Q: The target is a phage major tail tube protein from Campylobacterales, possibly just one domain: MAAKKLPSRIKEVNLFVDGYGLFGTVESISLPSVKTKKEVQNGQHVDTGILEAMEFEAEVNIVNMVIYKEAAKLQNAKLKAKGSYQEDGSNKAAVATLGGPIDIEPDAWKSGDAMKTKIKMYVNVYHLDLGGEEVINVDLPNFIAKIGGVDIYEQVKAAVM

The starting minibinder is: SSEEKLIKKMKEIQKHGEEFDKEWDKLKKKRKKADGKEKEEIDKEIIELLKKFNKKVKEIEKQ

The predicted pose of the binder on its target:
């Protein structure tokens, strides 16, 4: 069985707040990396199981008041990215649900030009569904951390007991 | 005015996003109950819904 890889590219993506198409055409999207801290012990790399900070970025053409209202929710802000990716010659749906504080960085206002806005989220909640399969389920405020269906907190608890 | 046009675009995109989300939820709910072959058919419908929505957003932006 060939190893499955996470998609390197999400196509047909858009960002949503509570089901609204929030941002016109999405020019770029960078989903969070889910990493655990590695340490060197006796010349060997050891995985500590401690999650590193997660960040999300997107650049979009049109924003409306909804994103500013969402940012005002502080750490309770949520975004959803819905798109597709290609796996073994077929297209499948990708859904990322993201929670955390949002920074909104609009470009300078220019007459006649498309206005681009950079949206950055400091991610505490990250759910990734690929082709109907839950790949990532991290909800740090609620002490949930599953990667590929494996409960990281249970792995860490077992190691320290 | 250009402000009025932008507000119309934002409202139109919002309306289509609401319609998209309703259809998306229907398909996800249907997919949950489906067997493997039916899930593949529903996945194709979901991809077409994504393409249709994003095409519509691009069309609205160009208005």
């Amino acid at each position: 069985m060939a190893a499955k890889k996470l998609p390197s590219r999400i196509k047909e993506v858009n960002l949503f707040v509570d089901g609204y198409g929030l941002f016109g055409t999405v020019e770029s999207i960078s989903l969070p990396s889910v990493k655990t801290k590695k340490e060197v012990q006796n010349g060997q790399h050891v995985d500590t199981g401690i999650l590193e900070a997660m960040e999300f970025e997107a650049e979009v053409n049109i924003v409306n008041m909804v994103i500013y209202k969402e940012a005002a929710k502080l750490q309770n802000a949520k975004l959803k990215a819905k798109g597709s990716y290609q796996e073994d010659g077929s297209n499948k749906a990708a859904v990322a649900t993201l929670g955390g504080p949002i920074d909104i960085e609009p470009d300078a206002w220019k007459s006649g030009d498309a206005m681009k806005t950079k949206i950055k989220m400091y991610v505490n909640v990250y759910h990734l569904d690929l082709g109907g399969e839950e790949v990532i389920n991290v909800d740090l405020p609620n002490f949930i951390a599953k990667i590929g269906g494996v409960d990281i907190y249970e792995q860490v608890k077992a190691a320290v007991m | 005015s250009s402000e009025e046009k932008l507000i119309k675009k934002m409202k139109e995109i919002q309306k289509h996003g609401e319609e998209f989300d309703k259809e998306w939820d229907k398909l996800k709910k249907k997919r949950k109950k489906a067997d493997g072959k039916e899930k593949e058919e529903i996945d194709k419908e979901i991809i077409e819904l994504l393409k249709k929505f994003n095409k519509k957003v691009k069309e609205i932006e160009k208005q």

Where do they meet?

A: Two binder helices lie across the target's strands and adjoining loops, around target Asn14, Phe16, Tyr20 and Lys82. All structures and binding outcomes here are computed, not measured.

Q: If we introduce Gly17Pro/Glu18Tyr into the binder, should we expect improvement?

A: No, expect a decline. Gly17 only grazes the target, while Glu18 rests on target Tyr20 and forms a backbone hydrogen bond with target Gly19. The variant has no reliable pose, but proline lacks a backbone NH and may distort the first helix.

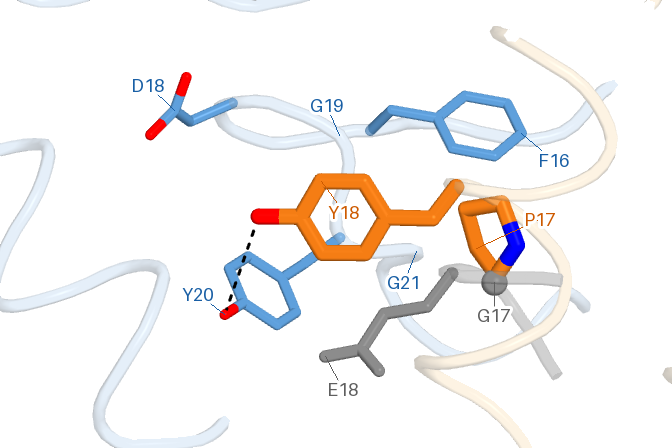
Gly17Pro/Glu18Tyr near target Gly19 and Tyr20, with old side chains gray, new ones orange and target residues blue. The close-ups each come from a single predicted structure, whose polar contacts are dashed; the text goes by what most predictions agree on, which may be fewer bonds.

Q: Relative to the running best, still the starting design, would Met10Ser/Glu61Asp be expected to raise or lower binding?

A: Lower it, most likely. Met10 lies against target Asn64, and Glu61 hydrogen-bonds to target Thr25. Aspartate keeps the charge but may lack the reach, though the uncertain placement leaves this unresolved.

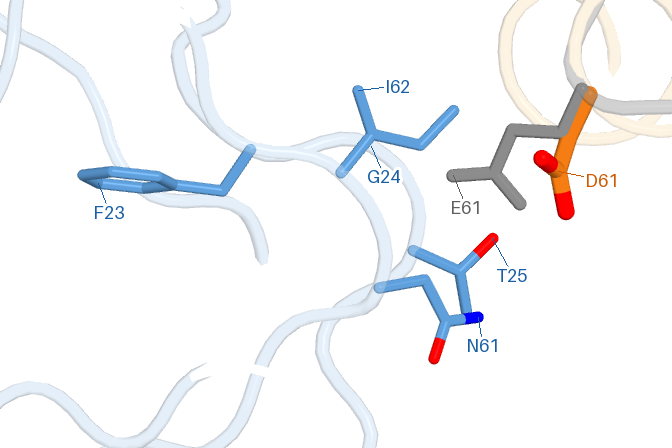
Glu61Asp, overlaid on the earlier pose, near target Thr25 and Ile62.

Q: Does Gln14Val/Phe20Leu hurt or help?

A: It is predicted to hurt. Gln14 leans on target Tyr20, and Phe20 on target Phe16 and Lys82. No clear binding mode emerges; losing an aromatic ring or glutamine's polar tip could be responsible.

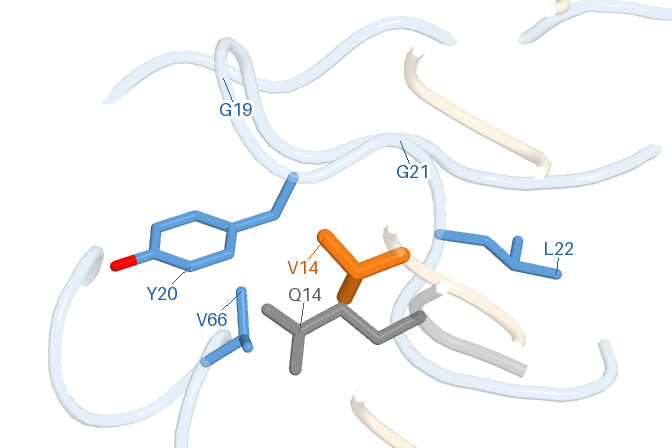
Gln14Val near target Tyr20, Gly21 and Leu22.

Q: Should we expect improvement from Asp21Leu/Asn54Leu?

A: No, a decline is expected. Asp21 forms a salt bridge with target Lys82, and Asn54 hydrogen-bonds to target Asn14 and the Glu12 backbone. Leucine's side chain can do neither, which may explain why the variant cannot be placed reliably.

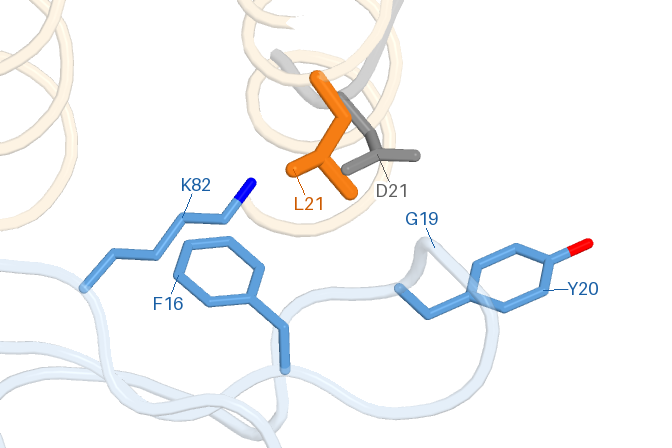
Asp21Leu near target Phe16 and Lys82.

Q: Is Leu6Lys/Ile47Val/Phe53Tyr predicted to raise or lower binding?

A: Lower it, most likely. Leu6 skims target Ile62, Ile47 rests on target Asn91, Lys92 and Ala93, and Phe53 covers target Asn14 and Phe16. Each swap shrinks a nonpolar side chain or adds polarity, but the resulting contacts are uncertain.

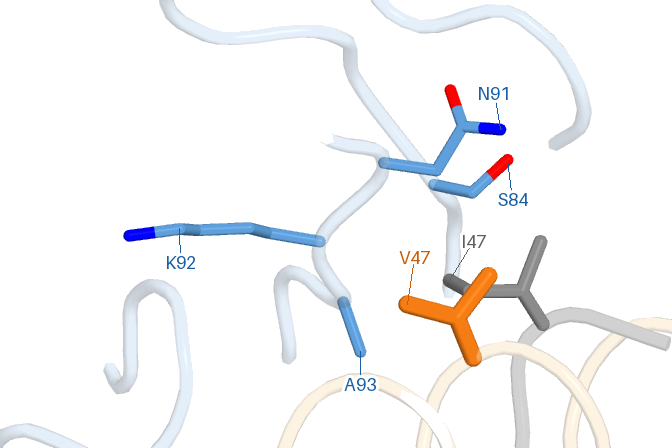
Ile47Val near target Asn91, Lys92 and Ala93.

Q: Say whether Asp21Asn/Lys51Arg/Lys52Arg hurts or helps.

A: It is predicted to help, and becomes the running best. Asn21 trades the salt bridge with target Lys82 for a hydrogen bond and settles against target Phe16. Arg51 keeps lysine's packing on target Glu12 and adds a salt bridge, while position 52 still has no steady contact. A neutral amide may suit the aromatic neighbor, but the swaps share the credit.

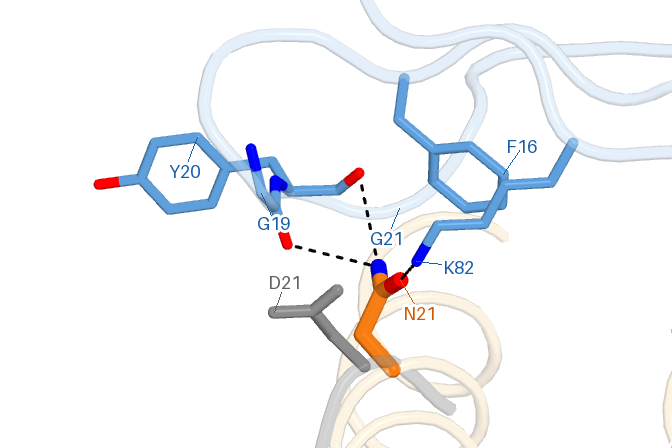
Asp21Asn near target Phe16 and Lys82.

Q: If we introduce Gln14Asn/Val57His, should the binder improve?

A: No, expect a large decline. Gln14 lies against target Tyr20 and Phe23, and Val57 against target Gly24. The pose becomes unreliable. Asparagine may fall short, or histidine may crowd a close approach to the target backbone.

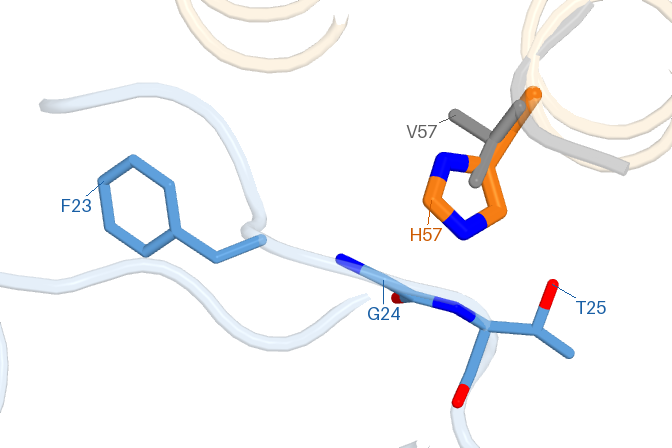
Val57His, overlaid on the earlier pose, near target Phe23, Gly24 and Thr25.

Q: Relative to the running best, would Lys9Tyr/Ile47Gln/Arg51Thr/Asn54Leu be expected to raise or lower binding?

A: It is predicted to lower it sharply, with no dependable pose. Lys9 has no steady contact, but Ile47 rests on target Asn91 and Lys92, Arg51 pairs with target Glu12, and Asn54 bonds to target Glu12 and Asn14. Stripping both polar partners from that patch is a plausible cause.

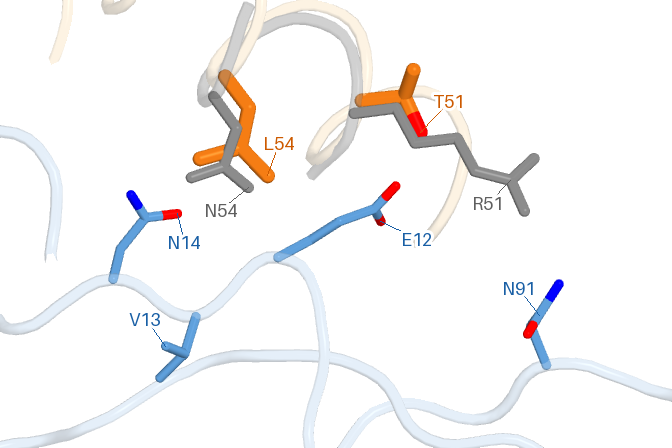
Asn54Leu/Arg51Thr, overlaid on the earlier pose, near target Glu12 and Asn14.

Q: Does Ile13Asp/Gln14Lys/Arg31Met hurt or help?

A: It is predicted to hurt badly. Ile13 and Gln14 both lie on target Phe23, while Arg31 brushes target Gly131 and Gly132. The variant's placement is unclear, but charges beside that aromatic ring could be costly to bury.

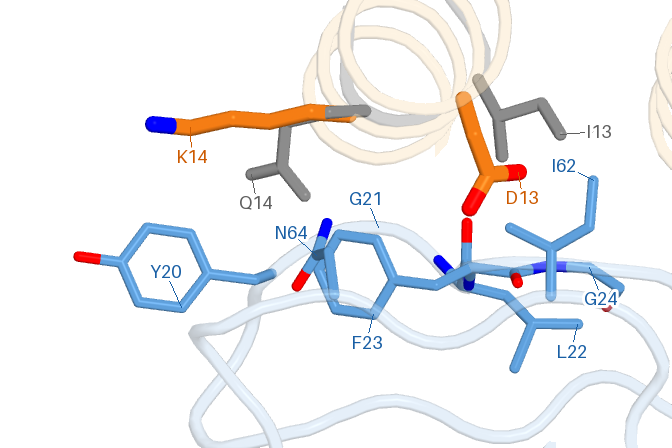
Ile13Asp/Gln14Lys, overlaid on the earlier pose, near target Tyr20 and Phe23.

Q: Should we expect improvement from Met10Gln/Phe20Leu?

A: No, expect a decline. Met10 touches target Ile62 and Asn64, and Phe20 touches target Phe16 and Lys82. The new contacts are uncertain. Phe20Leu has now appeared twice in declining variants, suggesting the ring matters, though it is never swapped alone.

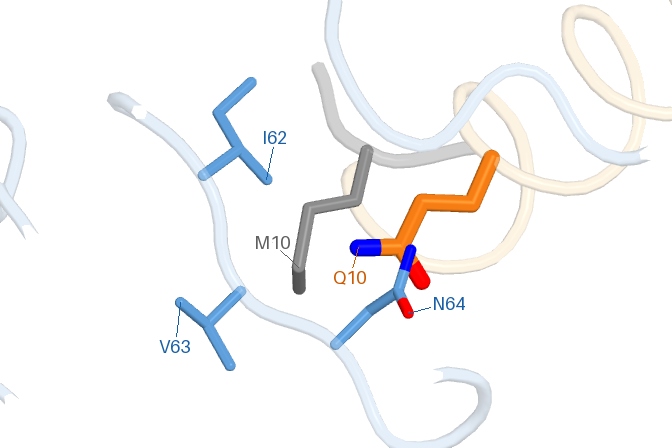
Met10Gln near target Ile62, Val63 and Asn64.

Q: Would Ile46Val/Val57Met be expected to raise or lower binding?

A: Lower it, most likely. Ile46 only grazes target Ala93, whereas Val57 sits against target Gly24. No trustworthy pose results. Like histidine, methionine may be too large at 57.

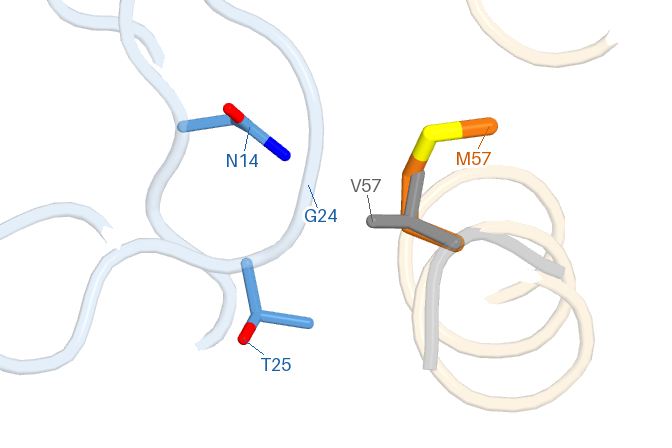
Val57Met near target Asn14, Gly24 and Thr25.

Q: Say whether Ile13Asn/Glu18Asp/Leu50Tyr/Arg51Leu hurts or helps.

A: It is expected to hurt, and the placement is unsettled. Ile13 rests on target Phe23, Glu18 skims target Tyr20, and Leu50 fits against target Gly83, where tyrosine may lack room. Leucine at 51 cannot keep the salt bridge to target Glu12.

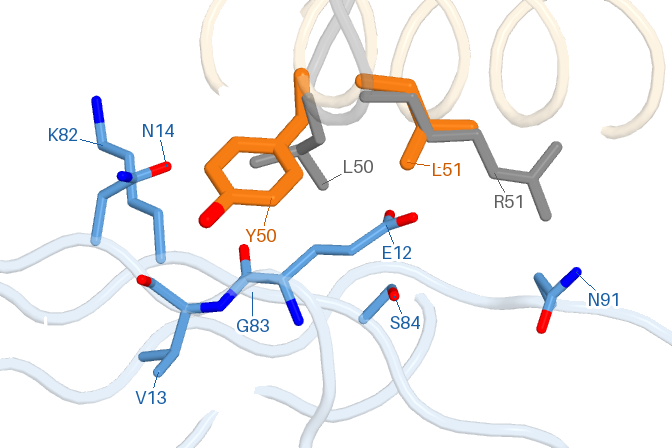
Leu50Tyr/Arg51Leu, overlaid on the earlier pose, near target Glu12 and Gly83.

Q: If we introduce Lys28Leu/Glu48Lys, should the binder improve?

A: Yes, a large improvement is expected, and this becomes the running best. Neither position steadily touches the target, before or after. Elsewhere, Gln14 gains hydrogen bonds to the backbone of target Tyr20 and Leu22, while Val57 and Glu61 leave target Gly24. The helices may settle differently, but the contacts do not explain how these swaps cause that.

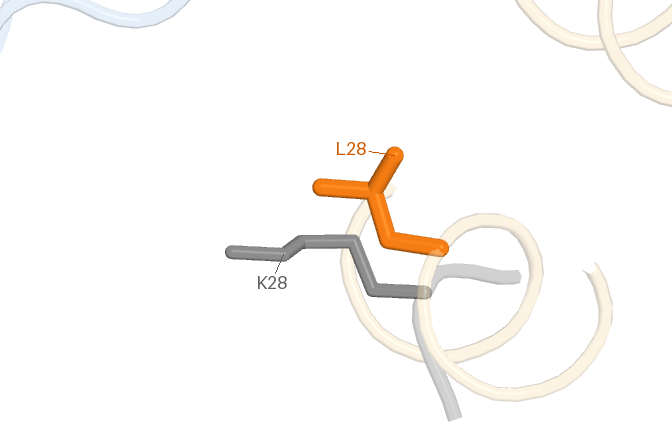
Lys28Leu, with no target residue close enough to be drawn.

Q: Relative to the running best, is Ile7Glu/Met10Ser/Gly17Ala/Trp24Phe predicted to raise or lower binding?

A: Raise it, most likely, so these swaps carry forward too. Ser10 replaces methionine's packing on target Ile62 and Asn64 with a hydrogen bond to Asn64. Phe24 covers target Lys82, Ala93 and Val95, as tryptophan does. Position 7 stays off the interface, and Ala17, like glycine, just brushes target Phe16 and Leu22, though it may steady the helix. Val57 also gains contact with target Leu22. Met10Ser fares worse alongside Glu61Asp, so its companions or the background evidently matter.

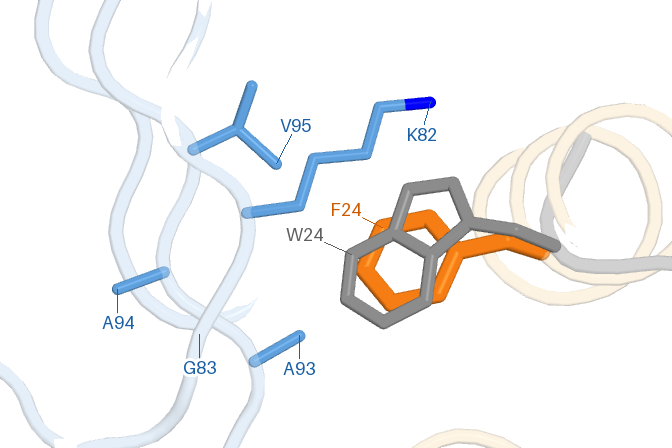
Trp24Phe near target Lys82, Ala93 and Val95.

Q: Does Gln14Lys/Ala17Met/Phe20Glu/Asn54Tyr hurt or help?

A: It is predicted to hurt greatly. Lys14 loses glutamine's hydrogen bond to the target Leu22 backbone, and Glu20 loses phenylalanine's contact with target Phe16. Met17 spreads over target Phe16 and Tyr20 through Leu22. Tyr54 also touches more surface, including target Thr25 and Val26, but gives up the hydrogen bond to target Asn14. Added bulk apparently cannot replace those specific interactions.

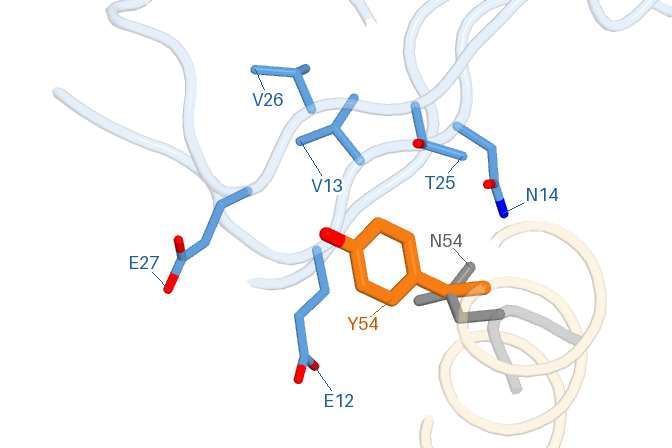
Asn54Tyr near target Glu12, Asn14, Thr25 and Val26.

Q: Should we expect improvement from Ser2Glu/Glu18Val?

A: No, expect a decline. Position 2 stays clear of the target. Val18 reaches target Tyr20, where glutamate has no steady contact, but Gln14 loses its bond to target Leu22, Phe53 leaves that leucine, and Phe24 leaves target Ala93. The new packing may shift the binder away from better contacts.

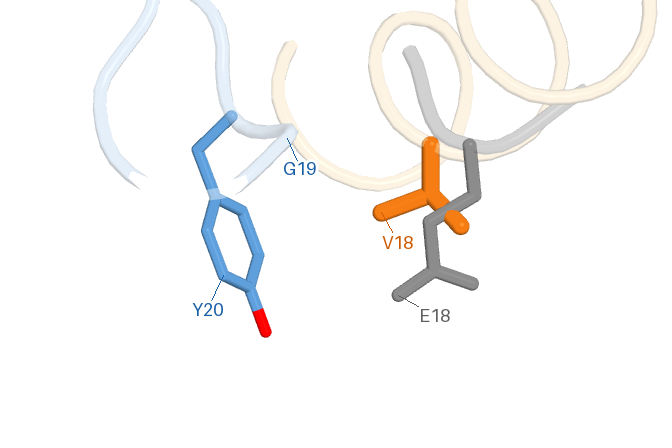
Glu18Val near target Gly19 and Tyr20.

Q: Would Glu18Val/Glu40Lys/Glu61Ile be expected to raise or lower binding?

A: Lower it, most likely. Val18 again meets target Tyr20, and position 40 makes no steady contact. Ile61 lies on target Gly24, Thr25 and Ile62, giving up glutamate's hydrogen bond to target Asn61 and its contact with target Val63. Phe24 again leaves target Ala93, so Val18 may share responsibility with the lost hydrogen bond.

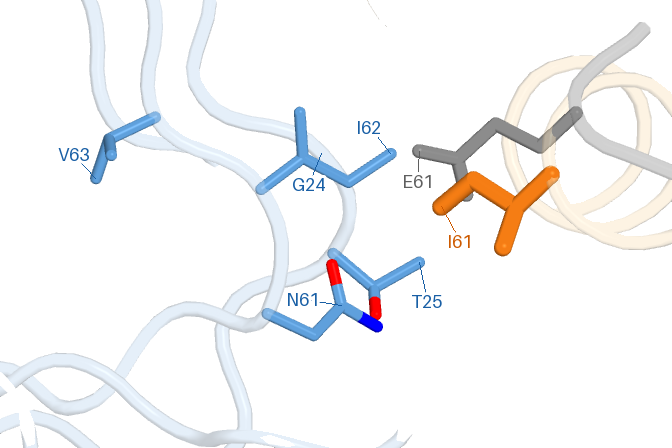
Glu61Ile near target Thr25, Asn61 and Ile62.

Q: Which design is best overall?

A: The one combining Asp21Asn/Lys51Arg/Lys52Arg, Lys28Leu/Glu48Lys and Ile7Glu/Met10Ser/Gly17Ala/Trp24Phe. It has a confidently modelled interface and is predicted to bind far better than the start.

Its sequence is: SSEEKLEKKSKEIQKHAEEFNKEFDKLLKKRKKADGKEKEEIDKEIIKLLRRFNKKVKEIEKQ

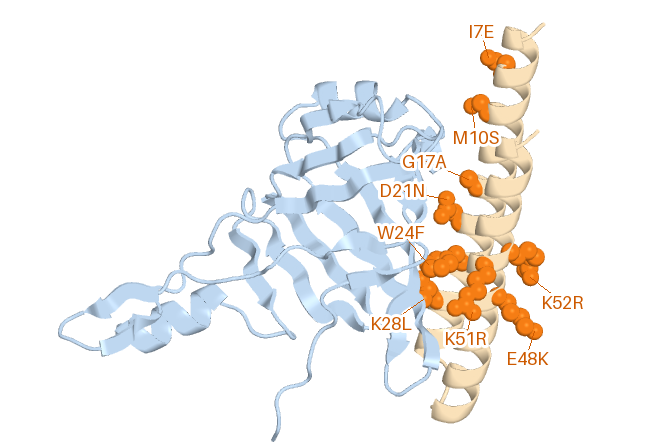
The whole final complex, with the target pale blue, the binder pale orange and side chains that differ from the start as orange spheres.

Q: What does this target want from a binder?

A: The predictions favor nonpolar packing interspersed with well-placed polar groups. Aromatic binder residues cover the strands: Phe20 on target Phe16, Phe24 on target Lys82, Ala93 and Val95, and Phe53 on target Asn14 and Leu22. Aliphatic ones fill in, with Ile13 and Val57 on target Leu22, Ile47 on target Asn91 and Lys92, and Leu50 on target Gly83.

The favored hydrogen bonds run from binder to target: Ser10 to Asn64, Gln14 to the Leu22 backbone, Asn21 to Lys82, Arg31 to the Gly131 backbone, Asn54 to Asn14, and Glu61 to Asn61. Binder Arg51 and Asp25 form salt bridges with target Glu12 and Lys82, respectively.

The predictions disfavor trading the polar groups at binder positions 14, 21, 51, 54 and 61 for hydrophobic ones, making 13 polar, or removing the ring at 20. They also disfavor proline or methionine at 17, valine at 18, and extra bulk at 50 or 57. Because every variant combines swaps, each individual preference remains an inference.